The binder, a nanobody, covered a mostly helical surface of an IS630 family transposase from Hymenobacter, where a nonpolar patch lay beside a more polar, charged stretch. All structures were computed, and every statement about binding rests on a prediction for the interface rather than a measurement.

Target sequence: MEQVLDLYEQPYDADYPVVCLDESPKQLLDYEHFVTSTGQRCRDSAYVRRGVVELFVATEPLRGWRCLSVETDHKAATWVHFVARQLDTTYRAAKKVRWVMDNLSTHKLSFFYAHFPPAVAQAYVQRMEIVYTPAHGSWLNMAEIEFSVLSRQVLDQPFTTTEQVRRVVAQWQDRQNARPKPRNWQFKTADARIKLVKLYPTI

Starting binder, numbered sequentially rather than by an antibody scheme: QWQLVESGGGLVQAGGSLRLSCTASGFTISDYHMGWYRQTAGNEREWVAFIPGYGKTFYADSVKGRFTISRDNAKNTVYLQMNSLKPEDTAVYYCAAQDRRTGKDSWGQGTPVTVSS

Co-folded model of the target and the binder:
């Protein structure tokens, strides 16, 4: 917990970006349809489930930046390749990316060695570190805020295909990044400890 | 269907050069990480060079400064330029395509390279 808060108190530094990562599922849905006696297509009130997509987000709260990807699963390989893609593109010039994420079994740097040649994996791993959120501290991951906003603004409706979701997510991302709103963490580490004790009392 | 075909191997004297080519059919290499590996008889395949779908190229220490991997997306082809060849570079050279999402590898049939002293 304190390690995450300490990261957020640091000034923005493009050489050492603080990047929050999270995944969120989105159910694909369709309506059953029927045709009236006049030939019009009508929508049944019932939904048909069309599968699940996984939304990946990498967001820089101190910069007001995000990158989203719509994937078919959230397995270790998918996470590894999402992170590698960020290091190769958005963070190509960064010296070390400091990731904030939950401690899922898929969120291990060791998986890079399963998916790349050893020297390639080493090169990625040397350019990053992970700071895990605590078990009851998911709110410390600012990626949750991004998903909440994304859901309210564009995803709180049914989508049938992965490509529909990709299109609206990409458009939303471009709009948000065109007008970045950096988030300065308002609590100092000491003040945040006092507030957190009130919210999450020990047994 | 889905194939990787290597070419450009052969016999060359030490200090010489060769250019290997790997042409893909049935898929687009720009969607993949591409690599070169080599294998001598009785040994496991050894990684040589790697070109991600994005970003910079990577090389094994034994070939750094002598070999260059590149891609031509318009020709759907990956190259390995091998300079200052040594007898230790004698091997069968394999091209590999790695899915950028899953990490699953697919391999070519290999092209033999012999470097004589």
């Amino acid at each position: 917990m304190e390690q995450v808060l300490d990261l957020y108190e640091q000034p923005y530094d493009a050489d050492y970006p603080v990047v929050c990562l999270d995944e969120s599922p989105k159910q694909l849905l369709d309506y059953e349809h029927f045709v009236t006696s006049t030939g019009q297509r009508c929508r049944d009130s019932a939904y048909v489930r069309r599968g699940v997509v996984e939304l990946f987000v990498a967001t820089e709260p101190l910069r007001g930046w995000r990158c989203l990807s719509v994937e078919t699963d959230h397995k270790a390989a998918t996470w590894v390749h999402f992170v590698a893609r960020q290091l190769d593109t958005t963070y190509r010039a960064a010296k070390k990316v400091r990731w904030v994420m939950d401690n899922l079994s898929t969120h291990k740097l060791s998986f890079f060695y399963a998916h790349f040649p050893p020297a390639v994996a080493q090169a990625y791993v040397q350019r990053m570190e992970i700071v895990y959120t605590p078990a009851h501290g998911s709110w410390l991951n600012m990626a949750e805020i991004e998903f909440s906003v994304l859901s309210r603004q564009v995803l709180d409706q049914p989508f049938t295909t992965t490509e529909q979701v990709r299109r609206v997510v990409a458009q939303w991302q471009d709009r948000q990044n065109a007008r970045p709103k950096p988030r300065n963490w308002q609590f100092k580490t000491a003040d945040a400890r006092i507030k957190l004790v009130k919210l999450y009392p020990t047994i | 269907q889905w194939q990787l075909v290597e070419s450009g191997g052969g016999l060359v004297q030490a200090g010489g050069s060769l250019r290997l080519s790997c042409t893909a059919s049935g898929f687009t290499i720009s969607d993949y990480h591409m690599g070169w590996y080599r294998q001598t008889a009785g040994n496991e395949r050894e990684w040589v060079a790697f070109i991600p779908g994005y970003g910079k190229t990577f090389y094994a220490d034994s070939v750094k400064g002598r070999f260059t991997i590149s891609r031509d997306n318009a020709k759907n082809t990956v190259y390995l330029q091998m300079n200052s060849l040594k007898p230790e570079d004698t091997a069968v050279y394999y091209c590999a395509a790695q899915d950028r999402r899953t990490g699953k590898d697919s391999w070519g049939q290999g092209t033999p390279v012999t470097v004589s002293s």

At the start, the binder's framework residue Trp47 and CDR2 residues Phe50 and Phe58 lay over the target's Phe116, Pro117, Ala119, Val120 and Ala123. The binder's Tyr54 and CDR3 loop faced the polar stretch around target His81, Arg85 and Asp88.

The first candidate combined H33L and F50Y. His33, in CDR1, had grazed the target's His81 and Phe116, while Phe50 had rested on Phe116, Pro117 and Val120. Predicted affinity fell, and the binder could not be placed reliably. A hydroxyl may have suited the nonpolar patch poorly, although either mutation could have been responsible.

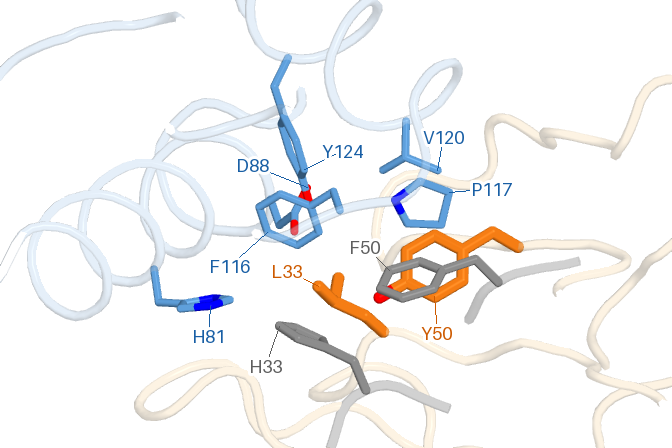
F50Y and H33L near target His81, Phe116 and Val120, with old side chains gray, new ones orange and target residues blue. The close-ups each come from a single predicted structure, whose polar contacts are dashed; the text counts only contacts that most of the models share.

Next came F58Y and G103R. Phe58 had lain against the target's Val120 and Ala123, and Gly103, in CDR3, had just reached His81 and His115. The pair lowered predicted affinity and left the binding mode uncertain. Added polarity at 58 or crowding at 103 could account for this.

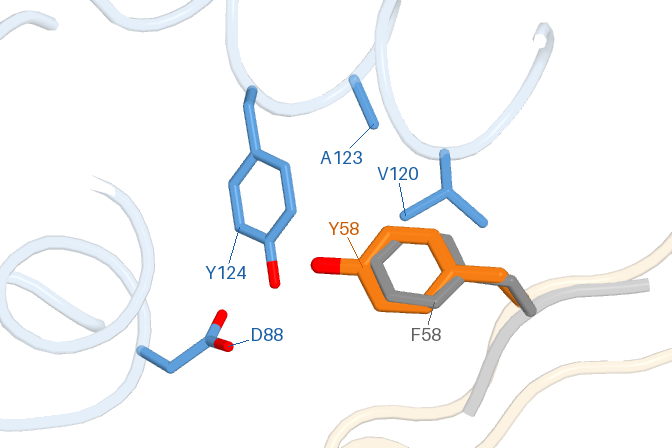
F58Y beside target Val120, Ala123 and Tyr124.

H33F and Q98F introduced phenyl rings in place of the lightly engaged His33 and of Gln98, a CDR3 residue hydrogen-bonded to the backbone of target His115. Predicted affinity decreased, with no dependable arrangement of the complex. A phenylalanine side chain cannot make that bond, and the rings may have lacked room.

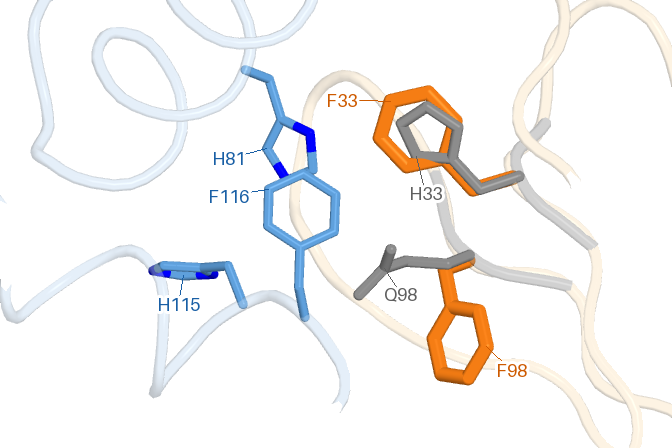
H33F and Q98F, overlaid on the earlier pose, near target His81, His115 and Phe116.

F50R alone replaced the ring covering the target's Phe116, Pro117 and Val120. Predicted affinity fell, and no clear pose emerged. Burying a charge costs favorable interactions with water, and this nonpolar patch probably offered nothing in return.

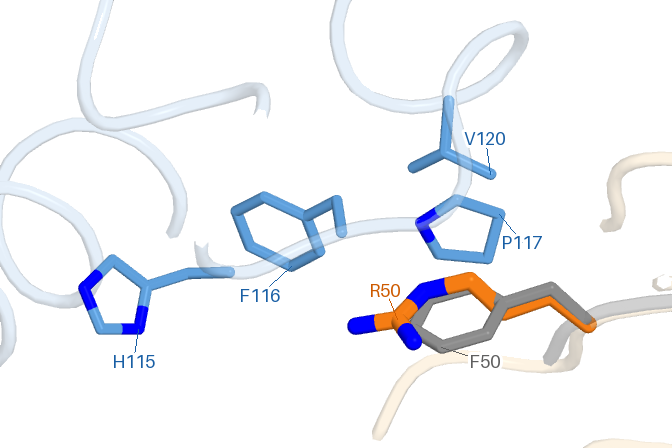
F50R, overlaid on the earlier pose, against target Phe116, Pro117 and Val120.

K56S shortened a CDR2 lysine that had made no consistent contact with the target. Predicted affinity rose, making this the best design so far. Ser56 sat against target Asp88 and hydrogen-bonded to it, suggesting that a short donor fitted where a long, flexible one did not. Elsewhere, Tyr54 exchanged target Thr89 for Ala84, Gln98 lost its bond to target His115, and Arg101 lost a salt bridge to target Glu71.

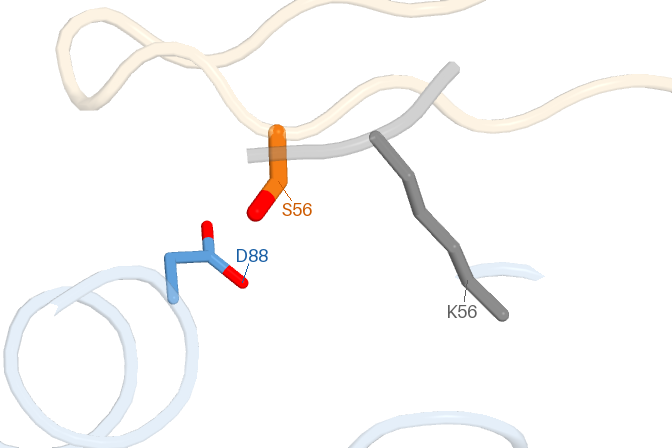
K56S beside target Asp88.

With Ser56 carried forward, Q98F, T102Y and D105S altered CDR3. Gln98 now only brushed target His115, and neither Thr102 nor Asp105 had a steady partner. The result was a decrease in predicted affinity. Without a trustworthy pose, the contacts offered no explanation.

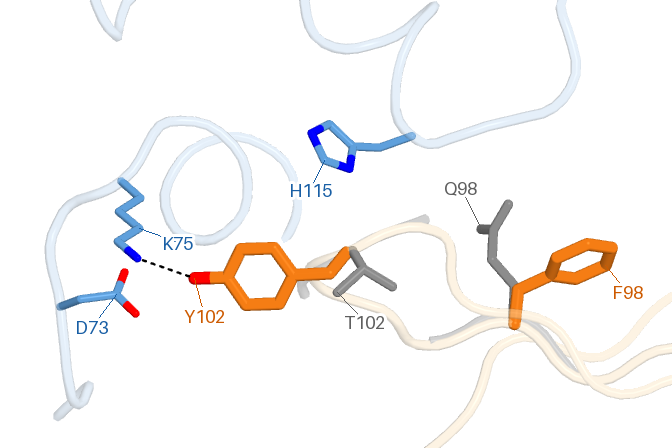
T102Y and Q98F near target Asp73, Lys75 and His115.

Another candidate joined F50L, S56R and R101H. Phe50 had covered the nonpolar patch, Ser56 had bonded to target Asp88, and Arg101 had skimmed target Ala77. Predicted affinity fell. Arg56 formed a salt bridge with Asp88, and His101 hydrogen-bonded to the target's Glu71 and Thr78. However, Leu50 no longer reached target Pro117, and Arg56 approached the like charge of target Arg127. Poorer packing and repulsion may have outweighed the new polar contacts.

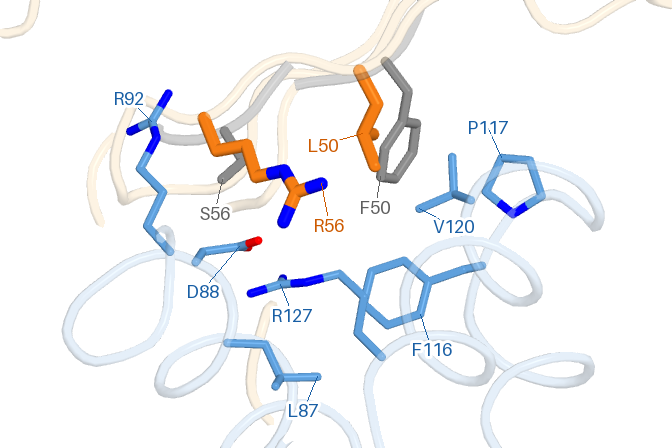
F50L and S56R with target Asp88, Phe116, Pro117, Val120 and Arg127.

F58S, Q98F and R101F removed a ring from CDR2 and added two to CDR3. Phe58 had contacted the target's Val120, Ala123 and Tyr124, whereas Gln98 and Arg101 had made only glancing contacts. Predicted affinity fell sharply, and the binder's placement was unresolved. Serine could hardly fill the space of a phenyl ring, a plausible but unisolated cause.

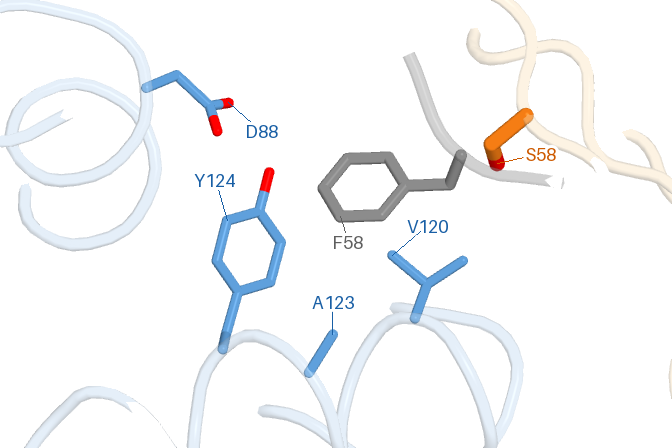
F58S beside target Val120, Ala123 and Tyr124.

Y54D accompanied Q98L and R101H, at those same lightly engaged CDR3 positions. Tyr54, in CDR2, had hydrogen-bonded to the side chain and backbone of target His81 while lying along Ala84, Arg85 and Asp88. A large decrease in predicted affinity followed, with no reliable complex. Aspartate may have both forfeited the ring's contacts and repelled target Asp88.

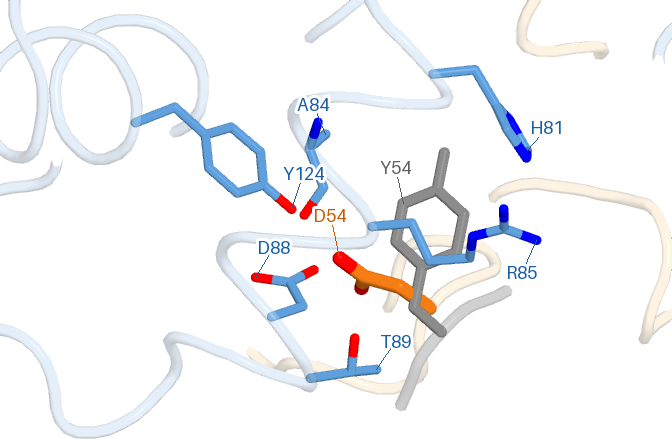
Y54D, overlaid on the earlier pose, near target His81, Arg85 and Asp88.

Y54Q, Q98S and R100W changed the same tyrosine, the glutamine bordering target His115, and a CDR3 arginine that had leaned on target His81. Predicted affinity increased, and all three mutations entered the best design so far. Gln54 touched only target Arg85, and Ser98 had no stable contact, but Trp100 spread across the target's Ala77, Thr78 and His81 and hydrogen-bonded to the histidine. The broad indole may have more than repaid the losses at 54.

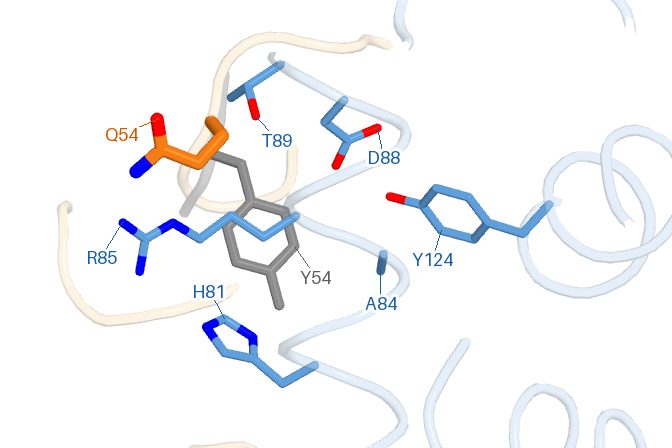
Y54Q with target His81, Ala84, Arg85 and Asp88.

On this background came P52F, Q54T and R101Y. Pro52, in CDR2, had lightly touched the target's Asp88 and Tyr124, Gln54 had met Arg85, and Arg101 had regained its salt bridge with Glu71. Predicted affinity decreased steeply, and no convincing pose remained. Replacing proline might have reshaped the loop, while tyrosine could not preserve the charge pair.

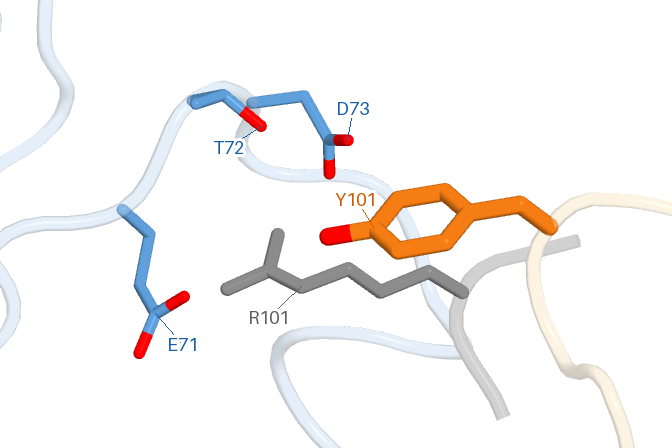
R101Y, overlaid on the earlier pose, near target Glu71, Thr72 and Asp73.

H33Q, S56Y and F58V each changed a contact with the target: His33 with Phe116, Ser56 with Asp88, and Phe58 with Val120, Ala123 and Tyr124. Together they brought a large fall in predicted affinity. The binding geometry was uncertain, but too much bulk at 56 and too little at 58 would fit the earlier results.

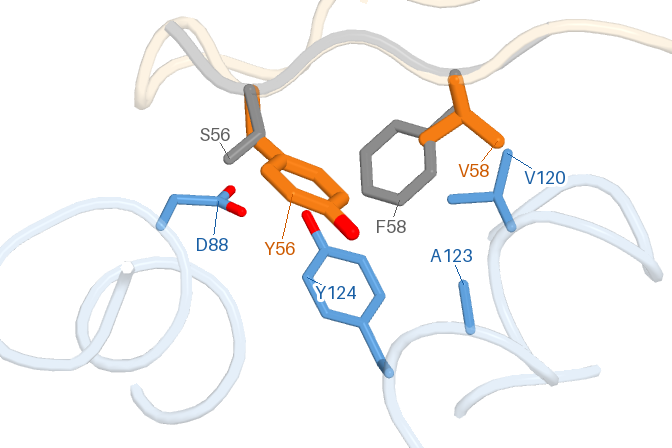
S56Y and F58V, overlaid on the earlier pose, near target Asp88, Val120 and Tyr124.

F50V and F58Y altered both phenylalanines flanking target Val120. Predicted affinity fell far below that of the best design so far, and the binder found no well-defined position. Valine offers less surface than phenylalanine and tyrosine adds polarity, so either could have impaired coverage of the patch.

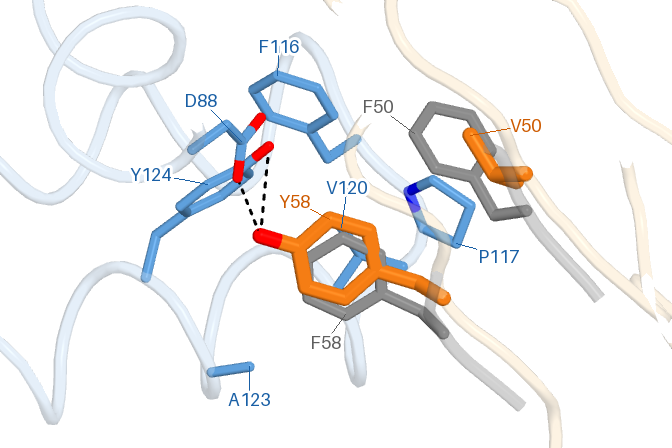
F50V and F58Y around target Phe116, Pro117, Val120 and Ala123.

W100R returned arginine to the position where tryptophan had spanned the target's Ala77, Thr78 and His81. Predicted affinity decreased. Of these partners Arg100 kept only His81, and its charge lay close to target Arg85. This single mutation isolated a contribution from Trp100, probably through wider packing and the absence of repulsion.

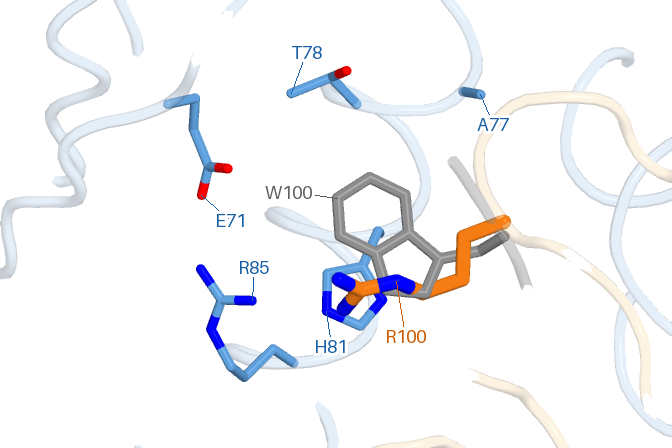
W100R with target Ala77, Thr78, His81 and Arg85.

F50V was then paired with W100Y, shrinking the side chains over the target's Phe116, Pro117 and Val120 and over its Ala77, Thr78 and His81. There was a steep fall in predicted affinity, and the new contacts could not be assigned. Lost packing at both sites was a likely cause, but tyrosine at 100 could not be judged separately.

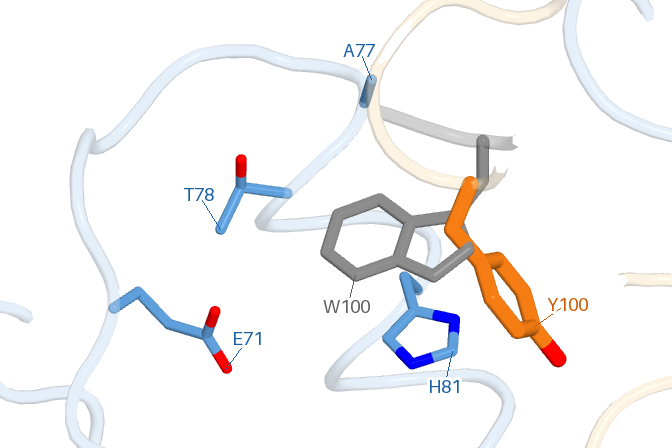
W100Y, overlaid on the earlier pose, near target Ala77, Thr78 and His81.

Q54Y and S98R replaced a glutamine resting on target Arg85 and a serine without a steady partner. Predicted affinity rose sharply, and both mutations were kept. Tyr54 again hydrogen-bonded to the side chain and backbone of target His81 and lay against His81, Ala84, Arg85 and Asp88. Arg98 only grazed the target's His115, Phe116 and Pro117. Trp100 lost its hydrogen bond to target His81, while its backbone gained one to His115. The restored tyrosine offered the readiest explanation, although its effect was not separated from that of Arg98.

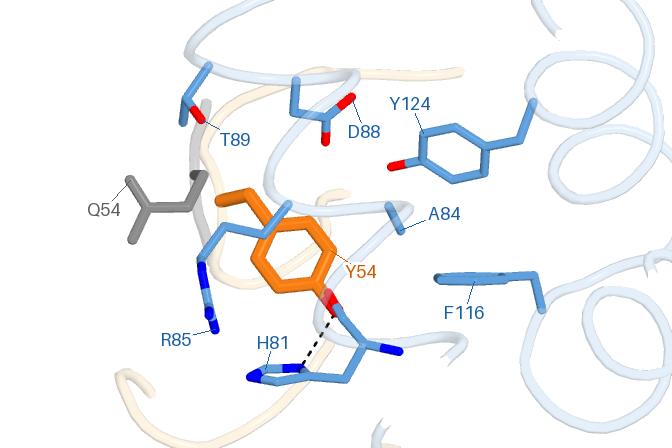
Q54Y with target His81, Ala84, Arg85 and Asp88.

This candidate was the best overall. It differed from the start by K56S, Q98R and R100W, and had a confidently modelled interface and far higher predicted affinity.

Final binder: QWQLVESGGGLVQAGGSLRLSCTASGFTISDYHMGWYRQTAGNEREWVAFIPGYGSTFYADSVKGRFTISRDNAKNTVYLQMNSLKPEDTAVYYCAARDWRTGKDSWGQGTPVTVSS

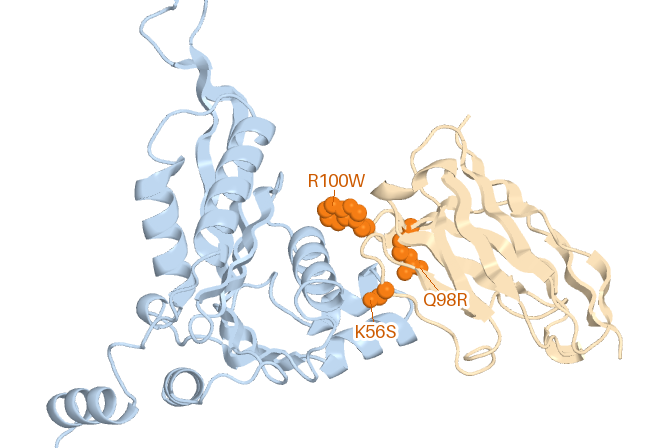
The final complex, with the target pale blue, the binder pale orange and side chains that differ from the start as orange spheres.

The predictions favored a binder that covered the target's nonpolar patch around Phe116, Pro117 and Val120 with aromatic side chains: Phe50, Phe58 and the unvaried Trp47, with His33 alongside. On the polar stretch, they favored rings able to pack and hydrogen-bond, with Tyr54 between target His81 and Asp88 and Trp100 over target Ala77, Thr78 and His81, plus a small donor, Ser56, beside target Asp88. They disfavored arginine at binder positions 50 and 100. Combinations that shrank either phenylalanine or gave it a hydroxyl, enlarged residue 56, or put aspartate at 54 also fared worse, making these changes to avoid, though on less direct evidence.